# Nanobody design against the TNase-like domain of SND1

The target was the TNase-like domain of Staphylococcal nuclease domain-containing protein 1 (SND1) from Schizosaccharomyces pombe.

Target sequence: RKLSVIIENVISGSRFRCFCPKENCYFMFACAGIRTPRTARNDQEKGEPFAEESLSLAKSLLQHDAQVEILSVDNNGCFLGDIYVNHDTNFALKLLSQGLAWCQGYASQSNVQYSQYHDTEAAAKEQKVGMWHD

Starting nanobody, numbered sequentially along the chain: EVQLVESGGGVVQPGGSLRLSCAASGFTVDDYVMYWYRQAAGIERELIASIAAFGRIHYVDSVKGRFTISRDNSENTMYLQMNSLRAEDTGLYYCARPNVDRPPRPGRLGYWGQGTLVTVSS

Co-folded model of the target and the binder:
């Protein structure tokens, strides 16, 4: 159910190229239920505000053991799910609490896990953290 | 287990200063956004300051210029330096951090200390 992975590349604050040693395979992975600001596509444009901060936080996963729980796969073959640091910290919640992501997709659905995502985003907005600073 | 312990409160005259500490255990203070809240009698808890990733700091208008939030990773402690204290600053001061744990705990958005009392009286 959970897979131990090595993060090979950080594509954005919420998207990763992962290696699973147990399965000896690589795959693309994205955090379910959130979006992060888009990074620049090339050297001639800037990404969205706070894209670099979101990316920088996600790069901290390169220094830690990570686990993923895969929930679905998109039309491009990218796995969608949750990613955990040190087996107990939900990275999507960490991004939301820092004002470096927002809820989208599944997070608008009424269930216990995604109500916490929604509540965490709301608290970050109220407290003017990250992109919510005004 | 995550714990937050506030200290440094006391009784002070208007215009005085206090420094509050929030000692953390079970996590590293630099890894999370952290908050100071206060609660005066008969009022809901109000945010007064936060410190987030990359050192971004927010203060509410009523304390801006008078209060300074900081943290020291080597002591795993967040601080609130409060200068030019006023009677309306009287209250119970809490530090907090978001709950980002798995599994989710419905109804728990954060971890809180027990608070430290600040009394500003003439």
């Amino acid at each position: 159910r959970k897979l131990s992975v090595i993060i090979e590349n950080v594509i954005s604050g919420s998207r990763f190229r992962c290696f699973c040693p147990k399965e000896n395979c690589y795959f693309m992975f994205a955090c379910a239920g959130i979006r992060t600001p888009r990074t620049a596509r090339n050297d001639q444009e800037k990404g969205e505000p706070f894209a670099e901060e979101s990316l920088s936080l996600a790069k901290s996963l390169l220094q830690h053991d990570a686990q993923v729980e895969i929930l679905s796969v998109d039309n491009n073959g990218c796995f969608l799910g949750d990613i955990y640091v040190n087996h107990d910290t939900n990275f999507a919640l960490k991004l939301l609490s820092q004002g470096l992501a927002w809820c989208q997709g599944y997070a608008s659905q009424s269930n216990v896990q995604y109500s916490q995502y929604h509540d965490t985003e709301a608290a970050a907005k109220e407290q003017k953290v990250g992109m919510w600073h005004d | 287990e995550v714990q937050l312990v506030e200290s440094g409160g006391g009784v002070v005259q208007p215009g005085g200063s206090l420094r509050l500490s929030c000692a953390a255990s079970g996590f590293t203070v630099d890894d999370y956004v952290m908050y100071w809240y206060r609660q005066a009698a008969g009022i809901e808890r109000e945010l007064i300051a936060s410190i987030a990733a990359f050192g971004r700091i927010h203060y509410v208008d009523s304390v801006k210029g008078r209060f300074t939030i900081s943290r020291d990773n080597s002591e795993n402690t967040m601080y609130l330096q409060m200068n030019s204290l006023r009677a309306e600053d009287t209250g119970l001061y809490y530090c907090a951090r978001p709950n980002v744990d798995r599994p989710p705990r419905p109804g728990r958005l954060g971890y809180w200390g027990q608070g430290t009392l600040v009394t500003v009286s003439s």

All structures and effects on binding described here were computed, not measured.

## Round 1: V100->L

The first mutation lengthened V100 in the binder's CDR3 to leucine. The valine's contacts were unknown, because the starting design could not be placed reliably on the target.

The mutant scored slightly above the start and became the baseline. Its L100 lay against target L93 and K94 and formed a backbone-to-backbone hydrogen bond with N90. Leucine's extra reach probably helped seat the loop on that helix.

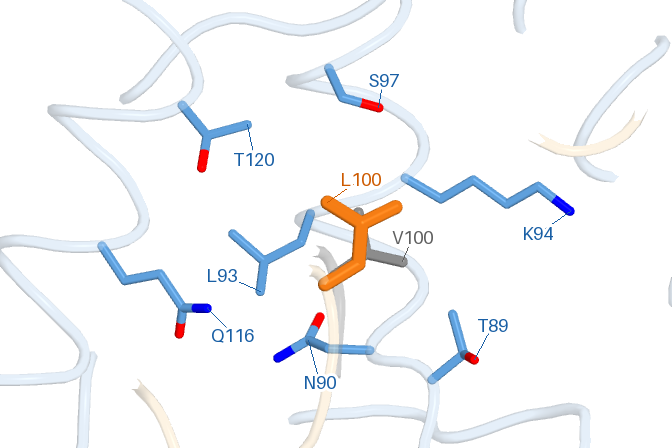
V100->L near target N90, L93 and K94, with the old side chain in gray, the new one in orange and target residues in blue. In every panel, a dashed line is a polar contact in that particular model; the text goes by what most predictions agree on, which may be fewer bonds.

## Round 2: D101->E

Next along CDR3, D101, which only grazed target D88, T89 and Q116, became glutamate.

This design was predicted to bind better and was kept. E101 rested against target D88 and made a backbone hydrogen bond to Q116. The closer fit of the longer side chain apparently outweighed the cost of bringing two negative charges together.

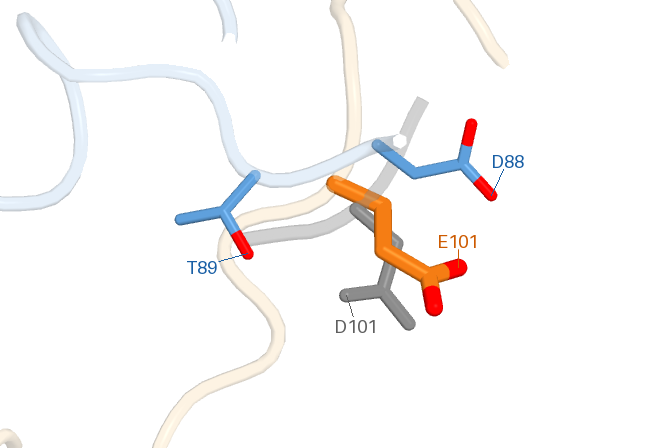
D101->E beside target D88 and T89.

## Round 3: G55->N and R56->M

Two CDR2 residues changed together. G55 had no consistent contact with the target, while R56 leaned on target F50.

The pair scored slightly above the baseline, and both were carried forward. N55 found no steady partner either, but M56 touched target G130 as well as F50. Methionine may suit this nonpolar patch better than a charged arginine, although neither mutation was tested alone.

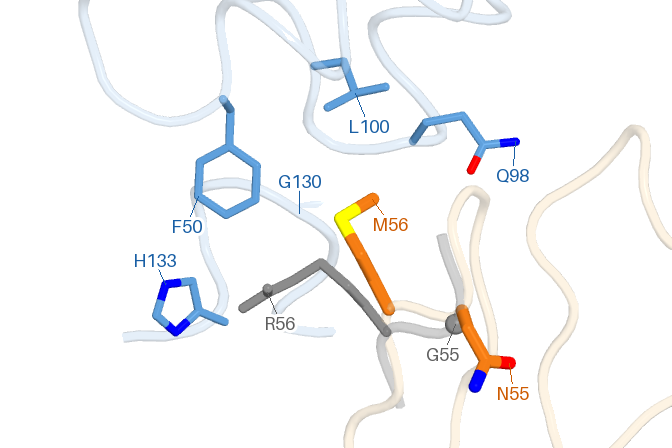
G55->N and R56->M, with target F50, L100 and G130.

## Round 4: E101->K

This mutation reversed the charge of binder E101, which sat against the acidic target residue D88.

Lysine was predicted to be advantageous and entered the baseline. It retained the packing against target D88 and the backbone hydrogen bond to Q116, and added a salt bridge with D88. Turning repulsion into attraction was the likely source of the gain.

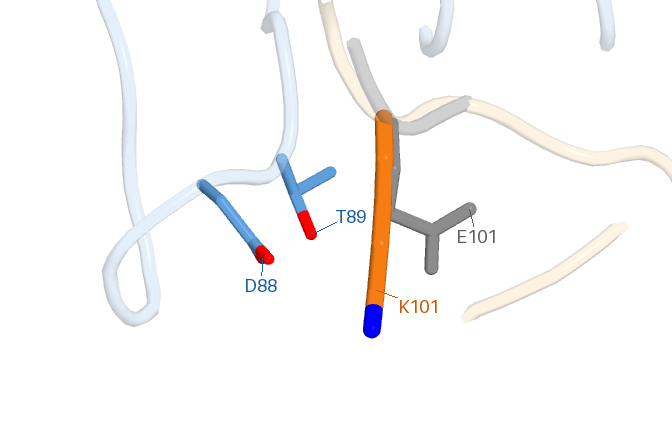
E101->K next to target D88 and T89.

## Round 5: M56->L and K101->D

Binder M56, in contact with target F50, L100 and G130, became leucine, while K101, the partner of target D88, became aspartate.

The double mutant scored far below the baseline and was dropped. It had no dependable pose from which to read contacts. Losing the salt bridge plausibly contributed, but leucine's own effect was not isolated.

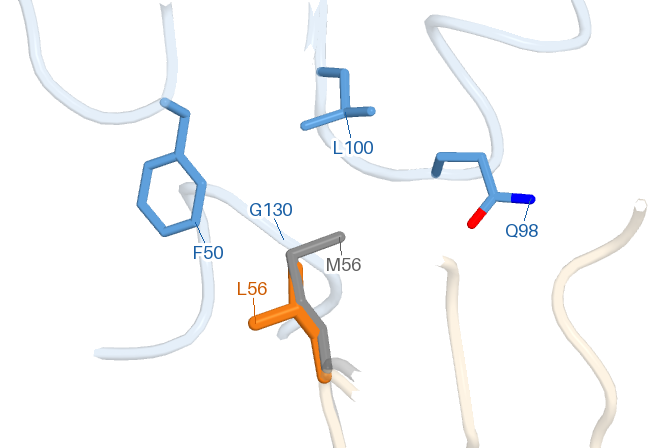
M56->L among target F50, Q98, L100 and G130.

## Round 6: H58->Y and R102->K

In CDR2, tyrosine replaced H58, which touched target K128. In CDR3, lysine replaced R102, which lay against target N90 and Y117.

The combination was predicted to bind worse, so the baseline stood. Y58 still met target K128, while K102 kept arginine's partners, reached Q113 and formed a salt bridge with D82. Binder D31, Y32 and F54 also gained contacts. These apparent gains did not explain the decline, which could not be assigned to either mutation.

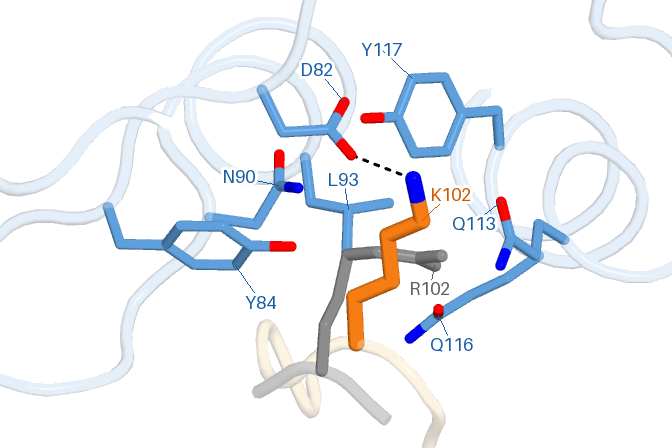
R102->K with target D82, N90, Q113 and Y117.

## Round 7: M56->N

Binder M56, spanning target F50, L100 and G130, was exchanged for the shorter, polar asparagine.

The mutation was predicted to be damaging and was discarded. N56 only brushed target F50 and G130, and binder F54 lost its contact with target L57, despite some new packing elsewhere. The patch seemed to need methionine's length and nonpolar surface.

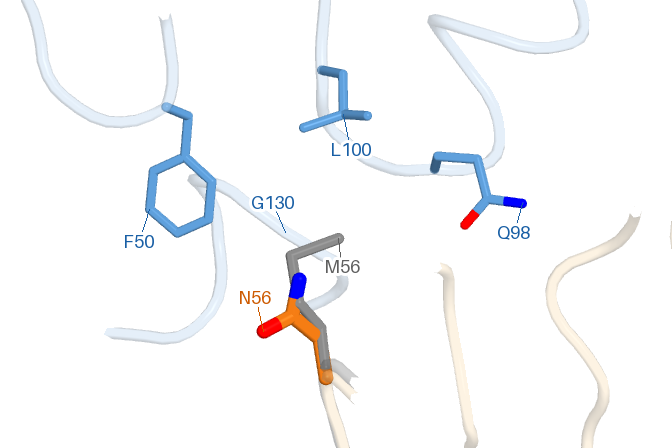
M56->N near target F50, L100 and G130.

## Round 8: K101->D

Aspartate replaced binder K101 alone, at the site of the salt bridge with target D88 and the backbone hydrogen bond to Q116.

This variant scored below the baseline, and lysine stayed. D101 made neither interaction and hardly reached either residue, probably being both too short and unfavorably charged. The drop was smaller than in round 5, suggesting that M56->L had added to the damage there.

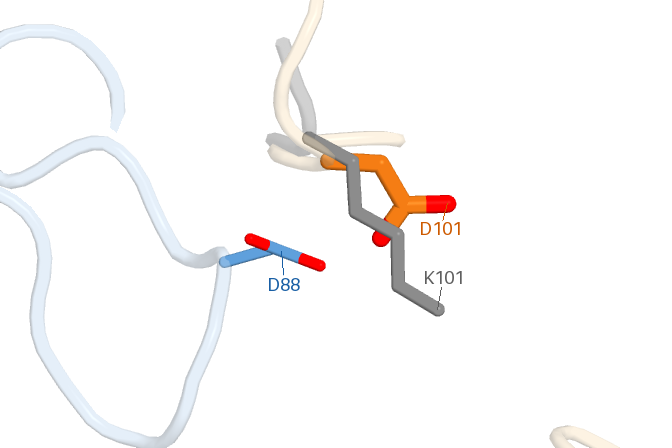
K101->D beside target D88.

## Round 9: R102->V

Binder R102, resting on target N90 and Y117, was shortened to valine.

The design was predicted to bind slightly better and became the baseline. V102 kept target N90 and traded Y117 for L93 and Q113, while binder L100 picked up target T89. A compact hydrophobic residue may have fitted more snugly near L93 than a long, charged one.

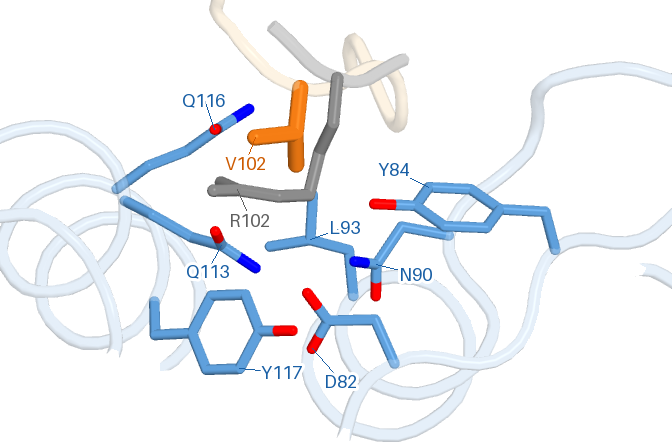
R102->V with target N90, L93, Q113 and Y117.

## Round 10: L100->Y

Tyrosine took the place of binder L100, which contacted target T89, L93 and K94 and hydrogen-bonded to the backbone of N90.

Predicted binding was far worse, and leucine was retained. The nanobody could no longer be positioned with confidence. The bulky ring may not have fitted leucine's space, though no reliable contacts were available to confirm this.

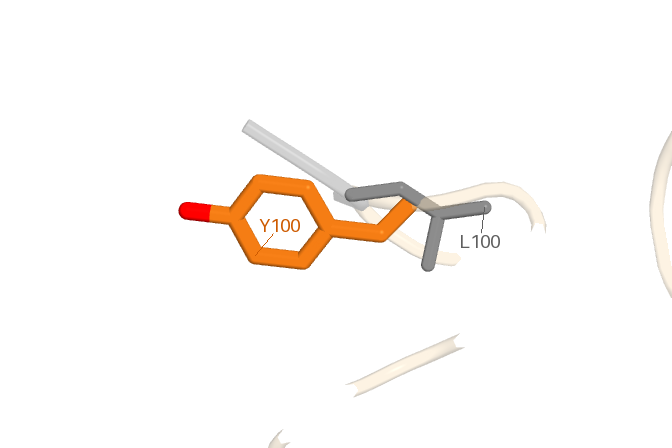
L100->Y, with the old binder overlaid on the new pose and no target residue near enough to draw.

## Round 11: Y35->S and M56->E

Y35 in CDR1, which packed against and hydrogen-bonded to target Q127, became serine. Binder M56, on target F50, L100 and G130, became glutamate.

Together they scored far below the baseline and were rejected. No convincing pose emerged. Removing the aromatic contact with Q127, placing a charge on the nonpolar patch, or both could have been responsible.

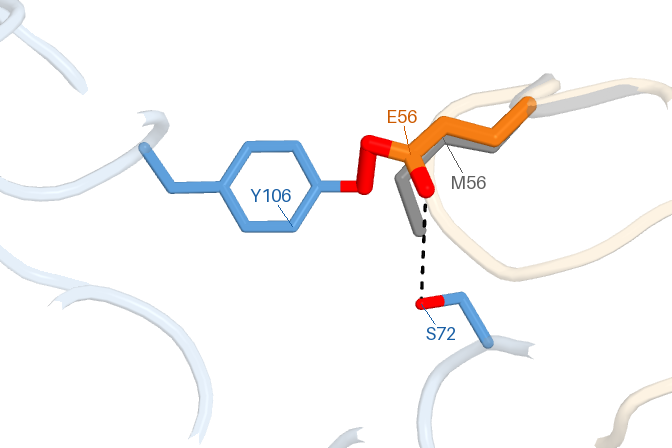
M56->E with target S72 and Y106, the old binder superimposed on the new pose.

## Round 12: K101->D alongside V102

Binder K101, still paired with target D88, was again changed to aspartate, now in the baseline containing V102.

The mutation was again predicted to be damaging and was not kept. The backbone hydrogen bond to target Q116 survived, but contact with D88 did not. Binder L100 gained target S97 but lost T89 and its hydrogen bond with N90, and V102 also parted from N90. Lysine may therefore have helped hold the neighboring CDR3 residues in place.

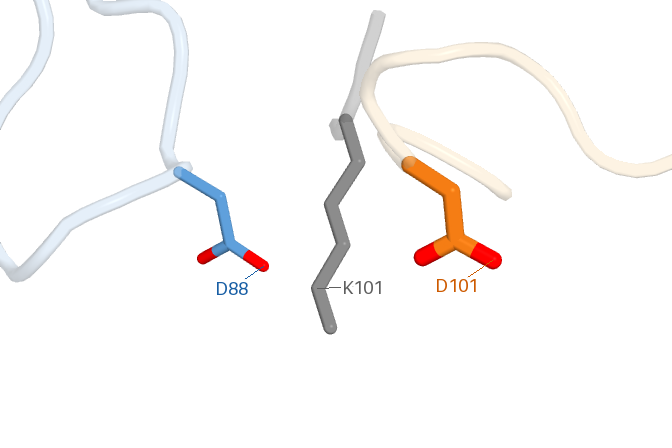
K101->D shown with target D88.

## Round 13: P98->N

P98 in CDR3, which sat against target S97, was mutated to asparagine.

The result scored far below the baseline, so proline remained. N98 still touched target S97 and added a hydrogen bond to it, and binder V33, A53 and F54 gained packing. However, binder Y35 lost its hydrogen bond to target Q127, and V102 lost target Q113. These mixed changes did not account for so large a fall; proline's rigidity may have been shaping the loop.

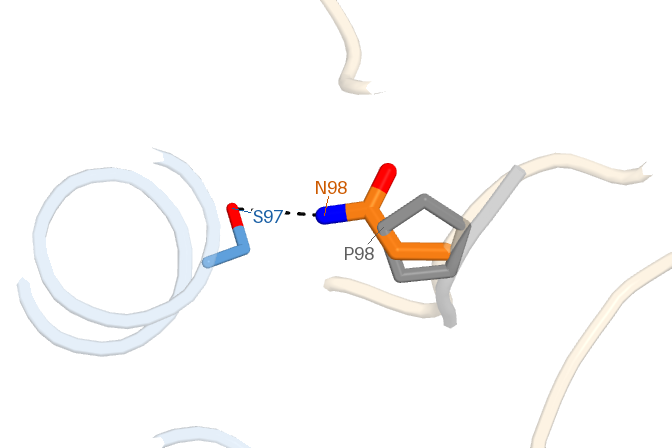
P98->N next to target S97.

## Round 14: D31->W

Tryptophan replaced D31 in CDR1, which made only glancing contact with target K94 and Q98.

The mutation was predicted to be tolerated, scoring about level with the baseline, and was not adopted. W31 covered target V85, N86 and K94, with a backbone hydrogen bond to K94. CDR3 gained contacts too, although its P104 lost target Q116. The contacts did not reveal why the added packing brought no benefit.

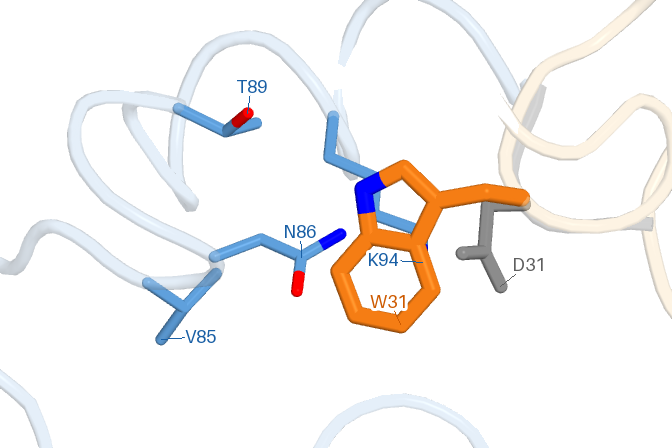
D31->W with target V85, N86, T89 and K94.

## The design with G55->N, R56->M, V100->L, D101->K and R102->V

The best design was the baseline established in round 9. It was predicted to bind far better than the start, with moderate confidence in the modelled interface.

Final sequence: EVQLVESGGGVVQPGGSLRLSCAASGFTVDDYVMYWYRQAAGIERELIASIAAFNMIHYVDSVKGRFTISRDNSENTMYLQMNSLRAEDTGLYYCARPNLKVPPRPGRLGYWGQGTLVTVSS

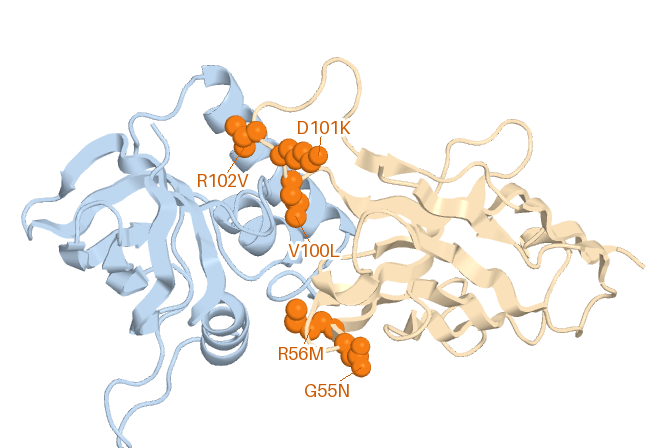
The whole final complex, with the target in pale blue, the binder in pale orange and side chains that differ from the start as orange spheres.

## What the predictions favored

The predictions favored a CDR3 fitted against the target's D88–N90 loop and the adjoining helix. This meant proline at binder position 98, a medium-sized aliphatic leucine at 100 against target L93 and K94, and a long, positive lysine at 101 facing D88. A compact valine at 102 was slightly preferred.

In CDR2, they favored a flexible, nonpolar methionine at 56 against target F50, L100 and G130. Binder F54 lay on target E53, S56 and L57, while binder Y35, Y37 and L47 gathered around target Q127, although none of those four was mutated alone.

The mutations to avoid, on these predictions, were M56->N, P98->N, L100->Y and K101->D. M56->L, Y35->S with M56->E, and H58->Y with R102->K were suspect, but were tested only in pairs. Extra contacts alone, as with tryptophan at binder position 31, did not ensure better predicted binding.